The target is an ACB domain-containing protein from Diversispora, possibly a single domain of it.

Target sequence: MAQDLFKQAGDNFTALVSSANVSNEDQLKAYGWYKQATVGDASSTRPTGLFSKETAKWDAWFERKGKSQDEAKQEYINWVNELRVKYA

Starting antibody Fv, with the heavy chain (HC) and light chain (LC) each numbered sequentially: VH: EVQLLESGPELVRLGASVKVSCKASGYIFLYSEFYWVKQSHGKSLEWIGYIFPVLDFTSYNQKFKGKATLTVDKSSSTAFMHLNSLTSEDSAVYYCARGESDEETGRSFDYWGQGTSVTVSS VL: DIVMTQAAPSVPVTPGESVSISCRSSKSLLDSNGKNLLYWFLQRPGQSPQLLIYRASNRASGVPDRFSGSGSGTAFTLRISKVEAEDVGVYYCMQYFELPVTFGGGTKLDVK

Predicted structure:
């Protein structure tokens, strides 16, 4: 049940970004929840000496540290639904 | 299944331009970087640059600044590389590759396109 | 730019034997997280490169355990135990410690 909704949220996010100009910040938040849901906690050591995109990706993921993968799946679903309203 | 499908072979004239496409499927296009790699005949691999669609961020090998331009079309899940002012030195096979974010670094180059042969003729 | 050196342009091997391929970097590839940002690829004849090893010692999905990576800092080794005919091709090391991403010159595995 939650896995089906999670997959559907990924498809919905892709469709949304294909039809709307979703901000980088909103997309990074989706990325962060997706990584927490699929992998779990980010590394506790923030990347340094790397490109700013690596830092931004890690920061978005790290903000969700401590949420279980199941909780992160639900948060991802919720966020994508919020984005669909925001960019309606 | 993850696939990267590049556009077909190109035969182009000196001084012209070419645009190579790389269509992604089987994953969420927006969450991975796209890398472009040049391989001249019988030679090693040269990294051209990458684009990360979420940030609209590009980075180029200095050697290819002014030669290559990387873009994406989010609606078609397609990455593009535009090469301008072609010379014989640009004749090569060009690969796109995905920089799937593995859990720690996200720099694996785990899927590659089939390669696009570009031949620059006089 | 970090120069990646594969000193041997080719290595002959008989099927069933083991072989090691060396790669050296002009700068340490050990990041602040304790990870060596060194990658190995195989390019079989007429094919795209295939990821074999990521972060120096981790096998990519579907890669047989006869492939192993080792090393740290500036010196790295890809070992192939019990070489098979399908292992023929050119092996490349790559660093992604810093931009630009750079590759070694390749080592052709010449399976006899």
């Amino acid at each position: 049940m939650a896995q089906d909704l999670f997959k559907q949220a990924g498809d919905n996010f892709t469709a949304l970004v294909s039809s709307a100009n979703v901000s980088n910040e909103d997309q990074l938040k989706a990325y962060g929840w997706y990584k927490q849901a699929t992998v779990g906690d980010a590394s506790s050591t923030r990347p340094t000496g790397l490109f700013s995109k690596e830092t931004a990706k890690w920061d978005a993921w790290f903000e969700r540290k401590g949420k279980s993968q199941d909780e992160a799946k639900q948060e991802y679903i919720n966020w994508v639904n919020e984005l669909r309203v925001k960019y309606a | 299944e993850v696939q990267l499908l590049e556009s077909g072979p190109e035969l182009v004239r000196l001084g012209a331009s070419v645009k190579v496409s790389c269509k992604a499927s089987g994953y969420i296009f927006l969450y991975s970087e796209f890398y472009w790699v040049k391989q001249s005949h019988g030679k090693s691999l040269e990294w051209i640059g990458y684009i990360f669609p979420v940030l609209d961020f590009t980075s180029y090998n200095q050697k290819f600044k002014g030669k290559a331009t990387l873009t994406v079309d989010k609606s078609s899940s397609t990455a593009f590389m535009h090469l301008n002012s072609l010379t014989s030195e640009d004749s090569a096979v060009y690969y796109c590759a995905r920089g799937e974010s593995d859990e720690e670094t996200g720099r694996s180059f785990d899927y590659w396109g089939q390669g696009t042969s570009v031949t620059v003729s006089s | 730019d970090i120069v990646m050196t594969q000193a041997a342009p080719s290595v002959p091997v008989t099927p069933g034997e083991s072989v090691s391929i060396s790669c050296r970097s002009s700068k340490s590839l050990l990041d602040s997280n304790g990870k060596n940002l060194l990658y190995w690829f195989l390019q079989r004849p007429g094919q795209s490169p295939q990821l074999l090893i990521y972060r120096a010692s981790n096998r990519a999905s579907g890669v047989p355990d006869r492939f192993s990576g080792s090393g740290s800092g500036t010196a790295f080794t890809l070992r192939i135990s019990k070489v098979e005919a399908e292992d023929v091709g050119v092996y490349y090391c790559m660093q992604y410690f810093e931009l630009p991403v750079t590759f070694g010159g390749g080592t052709k595995l010449d399976v006899k």

All structures and binding effects here are a prediction model's presumably reasonable estimates, not measurements.

The first step, HC L55W, replaces a CDR-H2 leucine resting on target Asn24, Leu28 and Lys53. The modelled interaction gets weaker, and the starting design remains the current lead. No reliable pose emerges, so crowding by the larger ring is only a possible explanation.

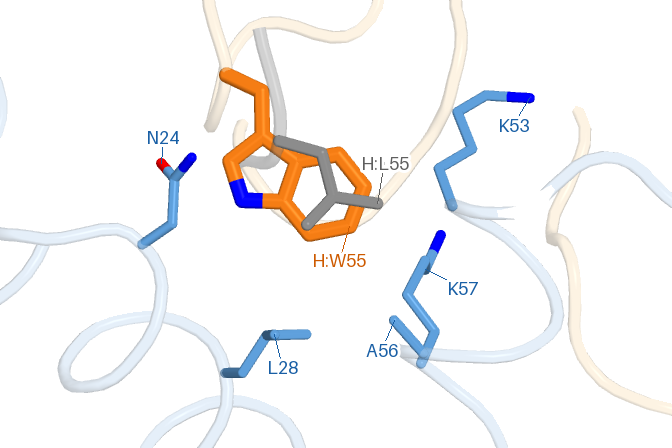
HC L55W near target Asn24, Leu28 and Lys53, with the old side chain gray, the new one orange and target residues blue. Throughout, dashed lines are the polar contacts of just the one model drawn; only those that persist from model to model count as bonds in the text.

The next step combines HC L30T, HC Y31L and LC F97L. In CDR-H1, Leu30 contacts target Phe13 and Val17, while HC Tyr31 lies against target Phe13, Tyr31 and Tyr34 and hydrogen-bonds to Tyr76; LC Phe97 has no stable contact. The combination is predicted to impair binding and is dropped. Its pose is uncertain, but reduced coverage of the target's aromatic patch is a plausible cause.

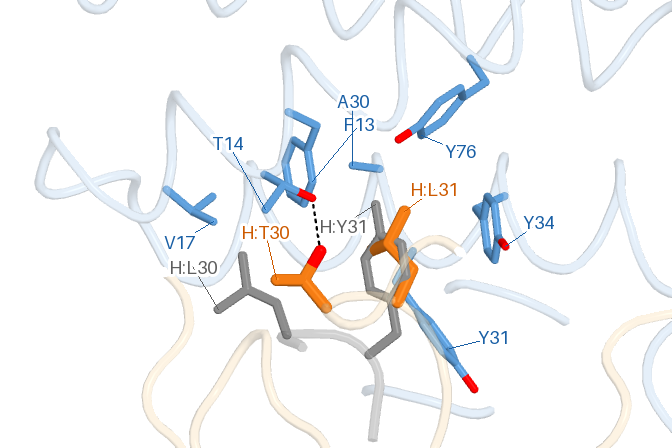
HC Y31L and L30T near target Phe13, Val17, Tyr31, Tyr34 and Tyr76.

HC V54L lengthens a CDR-H2 residue touching target Gln27 and Leu28. The modelled interaction gets much stronger, and this variant becomes the current lead. Leu54 keeps Gln27 and trades Leu28 for target Phe13 and Tyr31, while HC Leu55 shifts from Lys53 to Gln27. The extra carbon probably lets the side chain reach the aromatic patch and bury more nonpolar surface.

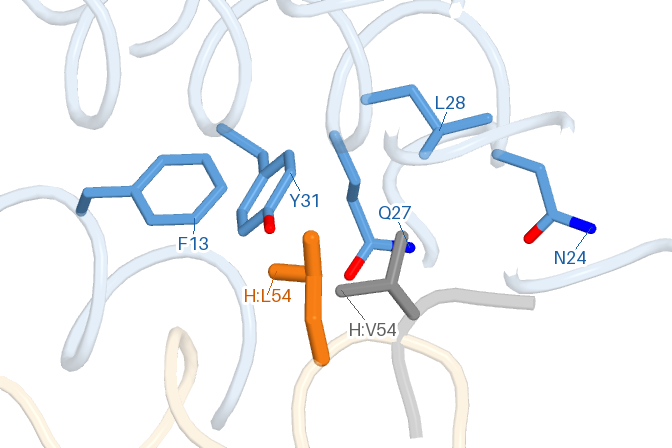
HC V54L near target Phe13, Gln27, Leu28 and Tyr31.

HC Y31I, HC D102N and LC S32Y follow together. HC Tyr31 occupies the aromatic patch, Asp102 in CDR-H3 forms a salt bridge with target Lys35, and LC Ser32 grazes target Thr45. The variant is far inferior by the score and is discarded. The pose moves, Ile31 retains only target Tyr34, and both HC residues 100 and 102 lose their salt bridges to Lys35. These losses presumably outweigh the new packing of LC Tyr32 on Thr45.

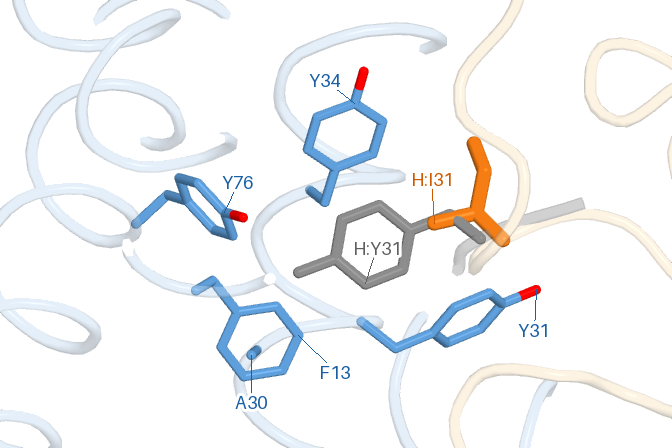
HC Y31I near target Phe13, Tyr31, Tyr34 and Tyr76.

HC F52N removes a CDR-H2 ring lying against target Tyr31 and Lys57. Predicted binding is impaired, so Phe52 stays. Asn52 only brushes target Glu54 and Lys57, and HC Leu54 loses Phe13. A small polar amide probably cannot replace the ring's broad packing surface.

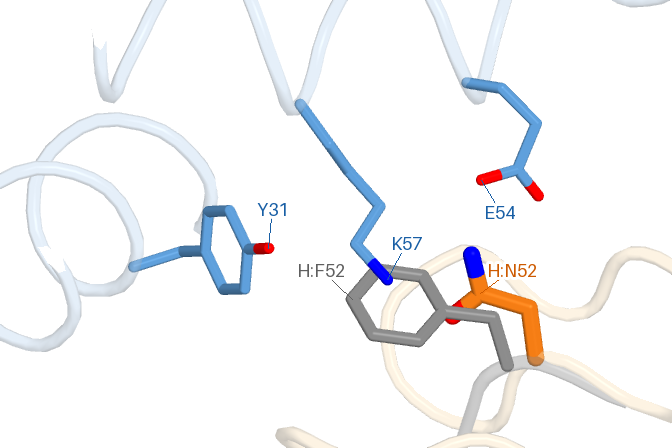
HC F52N near target Tyr31, Glu54 and Lys57.

HC T58V alters a CDR-H2 residue that scarcely reaches target Lys53. The modelled interaction is essentially unchanged, and the mutation is not kept. Val58 makes no lasting contact, suggesting that this position is peripheral.

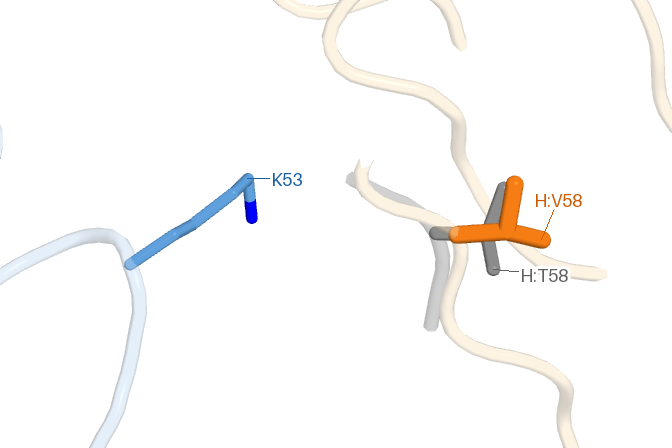
HC T58V near target Lys53.

Another step joins HC F52I, HC D102S and LC L99P. Phe52 contacts target Tyr31 and Lys57, Asp102 pairs with Lys35, and Leu99 in CDR-L3 has no regular partner. The set is inferior by the score and is left behind. In a shifted pose, Ile52 packs only on target Lys53, Ser102 lacks the salt bridge, and Pro99 meets target Leu50 and Phe51. Loss of the ring may again matter, although the effects cannot be separated.

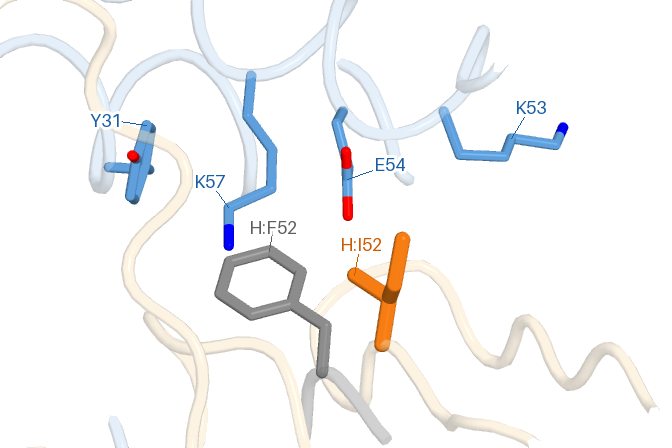
HC F52I near target Tyr31, Lys53, Glu54 and Lys57.

HC Y31T, Y50W and L55I change the tyrosine on the aromatic patch, a CDR-H2 tyrosine against target Lys53, and the leucine over target Asn24, Gln27 and Leu28. Together they are predicted to impair binding severely, and the current lead stands. Without a dependable pose, no single mutation can be blamed, though threonine seems too short to reproduce the contacts of HC Tyr31.

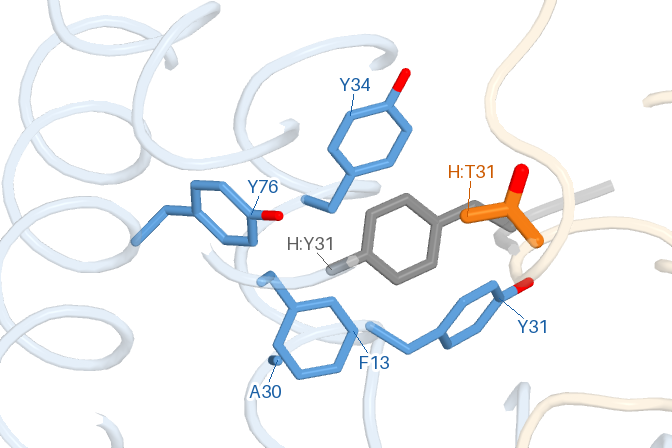
HC Y31T near target Phe13, Tyr31, Tyr34 and Tyr76.

HC D102Y replaces the aspartate paired with target Lys35. Predicted binding stays about level, and Asp102 is retained. Tyr102 instead packs on target Pro47 and Glu54, and HC Arg107 comes near the like-charged Lys35. Either the salt bridge contributes little or the new packing offsets its loss.

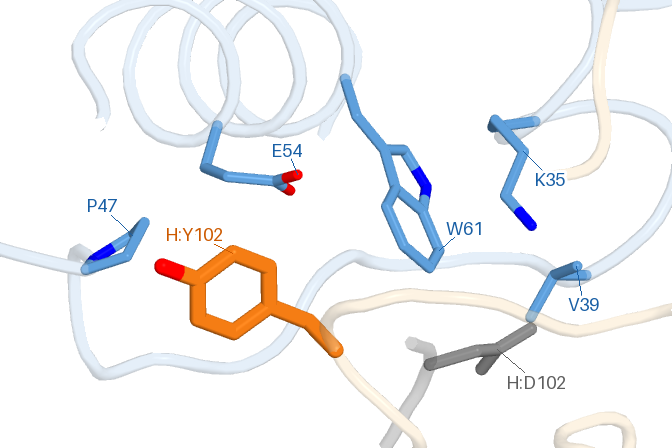
HC D102Y near target Lys35, Pro47 and Glu54.

HC E103R reverses the charge of a CDR-H3 residue hydrogen-bonded to target Ser43. The variant is comparable by the score and is not adopted. Arg103 finds no consistent partner, and HC Glu100 loses its salt bridge to target Lys35 as HC Ser101 gains a hydrogen bond there. The loop's polar contacts appear partly interchangeable.

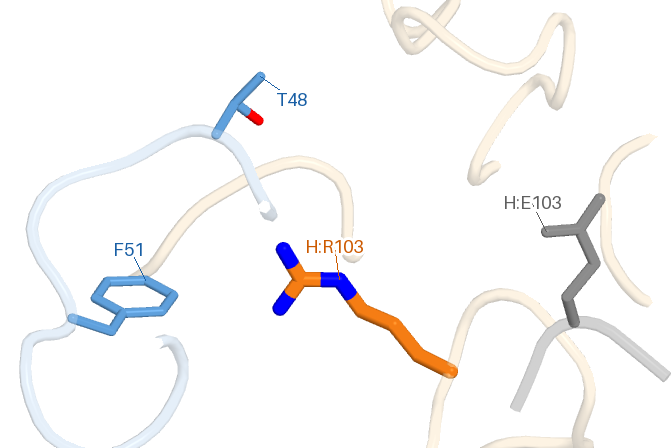
HC E103R near target Thr48 and Phe51, with the old binder superimposed on the new pose.

HC F52W enlarges the ring beside target Tyr31 and Lys57. This is predicted to improve binding, and the current lead now carries V54L and F52W. Trp52 keeps both contacts and adds target Leu28 and Lys53. The broad indole probably suits a surface formed by leucine, tyrosine and the hydrocarbon stems of two lysines.

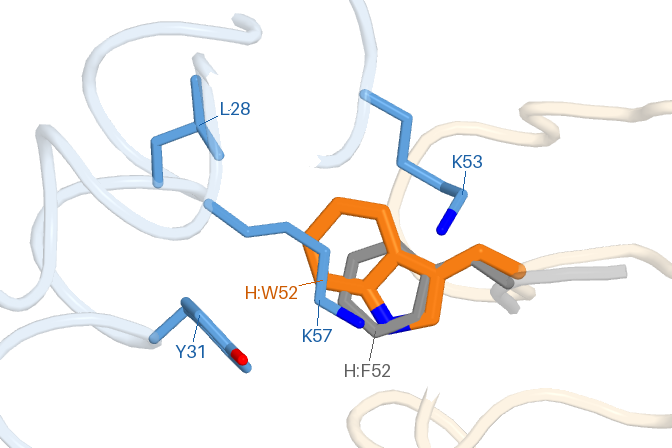
HC F52W near target Leu28, Tyr31, Lys53 and Lys57.

HC Y50E, S101V and D102T are then combined. Tyr50 hydrogen-bonds to target Lys53 and Glu54, Ser101 skims those residues and Lys57, and Asp102 pairs with Lys35 and touches Trp61. The modelled interaction holds about steady, and the set is not carried forward. The pose changes, bringing Glu50 against target Phe51 and Val101 against Glu54. Thr102 hydrogen-bonds to target Tyr31 and packs on it, Lys57, Trp58 and Trp61, perhaps balancing the lost polar contacts.

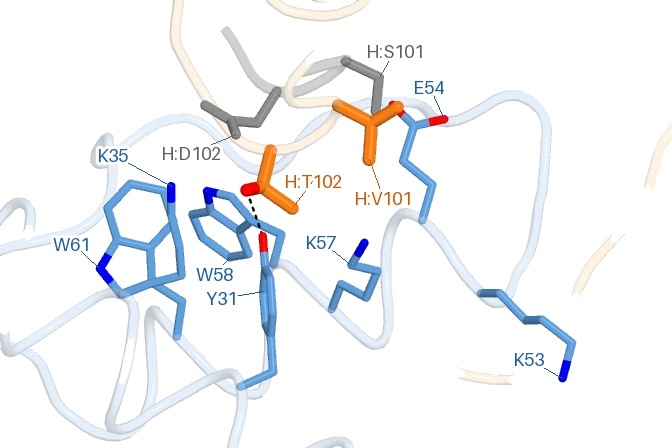
HC D102T and S101V near target Tyr31, Glu54, Lys57, Trp58 and Trp61.

HC E104I replaces a CDR-H3 glutamate lying against target Ser43 and Trp61. Predicted binding hardly changes, leaving the current lead in place. Ile104 keeps both contacts and adds target Val39, but HC Thr105 loses Val39, so the net gain in packing may be negligible.

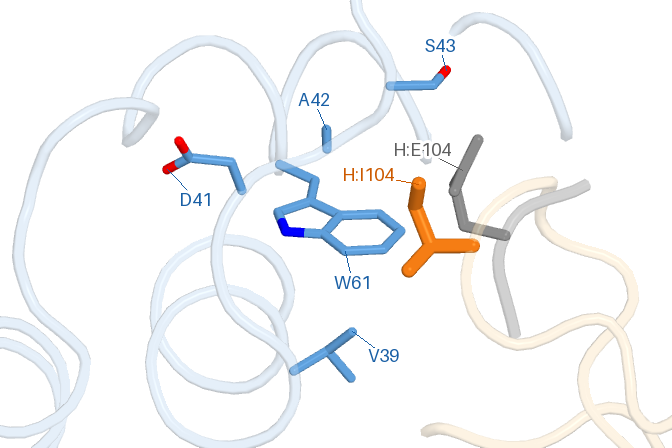
HC E104I near target Val39, Ser43 and Trp61.

The following step combines HC E33D, E103D and E104I. Glu33 in CDR-H1 forms salt bridges with target Lys53 and Lys57 near the like-charged Glu54, Glu103 has no stable contact in the current lead, and Glu104 touches Ser43 and Trp61. The variant is superior by the score, and all three mutations enter the current lead. Asp33 keeps both bridges and also packs on Lys53, though still near Glu54; Asp103 grazes Ser43, and Ile104 again adds Val39. Since E104I alone is neutral, the gain probably needs one or both aspartates, perhaps through a closer fit at Lys53.

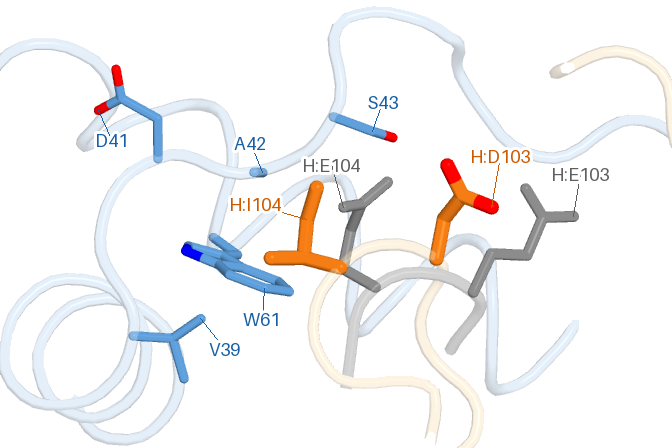
HC E104I and E103D near target Val39, Ser43 and Trp61.

HC S101N alters a serine now hydrogen-bonded to target Glu54. The modelled interaction is much the same, and Ser101 stays. Asn101 makes only glancing contact with Glu54, suggesting that the hydrogen bond is dispensable.

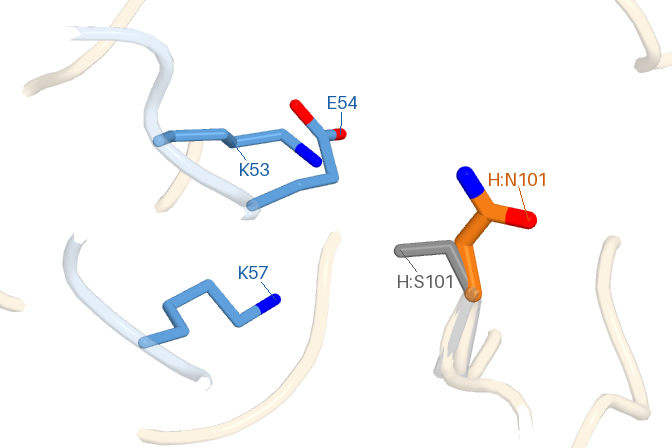
HC S101N near target Lys53, Glu54 and Lys57.

HC L30W, Y31L and W52R replace the leucine on target Phe13, Thr14 and Val17, the tyrosine on the aromatic patch, and the tryptophan spanning target Leu28, Tyr31, Lys53 and Lys57. The modelled interaction gets much weaker, and the mutations are discarded. In an altered pose, Trp30 gives up Thr14 and Val17 for target Tyr31, Leu31 loses Phe13 and Tyr76, and Arg52 sits beside the positive Lys57. Lost packing and charge repulsion probably both contribute.

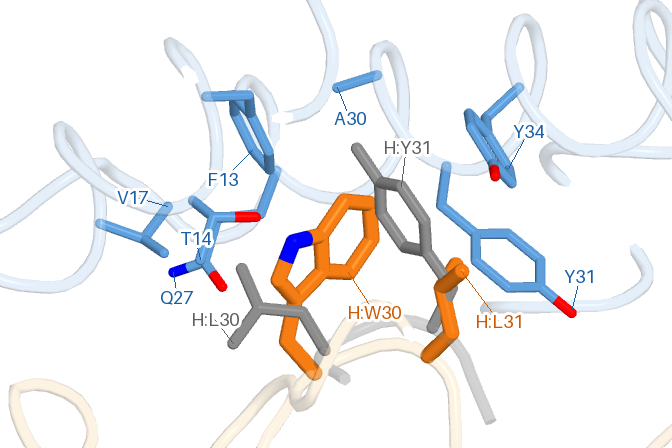
HC L30W and Y31L near target Phe13, Thr14, Val17, Tyr31 and Tyr34.

HC I28L, HC D103N and LC Y96L change a CDR-H1 residue on target Gly10 and Tyr34 and two residues that lightly touch target Ser43 and Lys53, respectively. Binding is predicted to be impaired, and the current lead is kept. Leu28 preserves its contacts, while the other two lose theirs. HC Asp33 loses its salt bridge to Lys53 and HC Trp52 its packing there, which may explain the decline, though the responsible mutation is unclear.

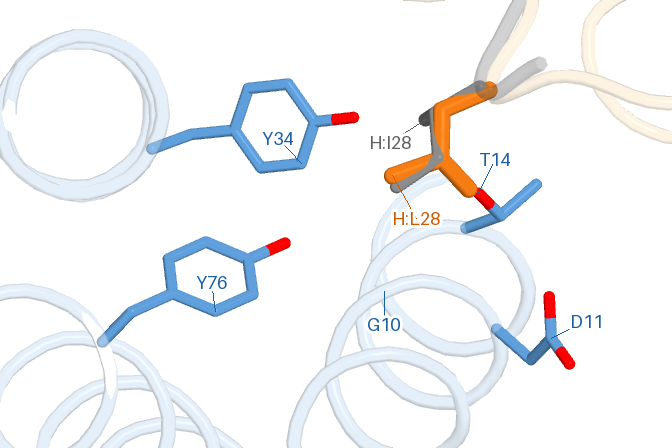
HC I28L near target Gly10 and Tyr34.

The best design carries HC E33D, F52W, V54L, E103D and E104I. It is far superior to the start by the score, and its interface is predicted with confidence.

Final sequence: VH: EVQLLESGPELVRLGASVKVSCKASGYIFLYSDFYWVKQSHGKSLEWIGYIWPLLDFTSYNQKFKGKATLTVDKSSSTAFMHLNSLTSEDSAVYYCARGESDDITGRSFDYWGQGTSVTVSS VL: DIVMTQAAPSVPVTPGESVSISCRSSKSLLDSNGKNLLYWFLQRPGQSPQLLIYRASNRASGVPDRFSGSGSGTAFTLRISKVEAEDVGVYYCMQYFELPVTFGGGTKLDVK

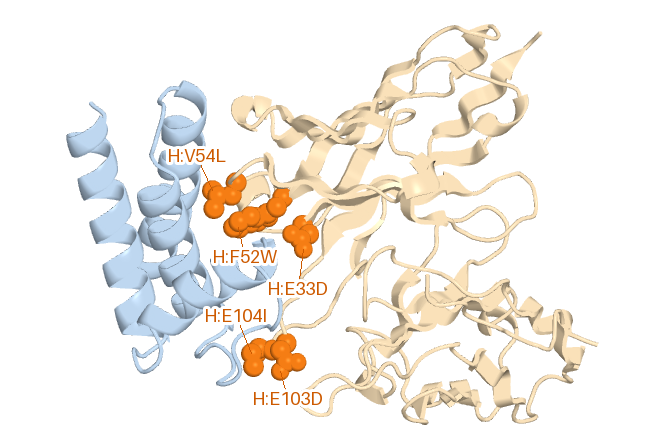
The whole final complex, with the target pale blue, the binder pale orange and side chains that differ from the start as orange spheres.

For this target, the predictions favor close packing by CDR-H1 and CDR-H2 on the helical surface around target Phe13, Leu28, Tyr31 and Tyr34. The clearest preferences are leucine at HC 54, long enough to reach Phe13 and Tyr31, and a large aromatic at HC 52, with tryptophan the best tried. Tyrosine at HC 31 adds packing and a hydrogen bond to target Tyr76; every variant replacing it fares worse, although each has other mutations too. Aliphatic residues at HC 28, 30 and 55 complete the patch, and an acid at HC 33 pairs with target Lys53 and Lys57. CDR-H3 is more tolerant: acids near target Lys35 and isoleucine near Val39 and Trp61 fit, but single mutations at HC 101 to 104 change little. The predictions disfavor tryptophan at HC 55, a small polar residue at HC 52 and, less certainly, positive charge beside target Lys57 or changes that loosen the contacts with Lys53.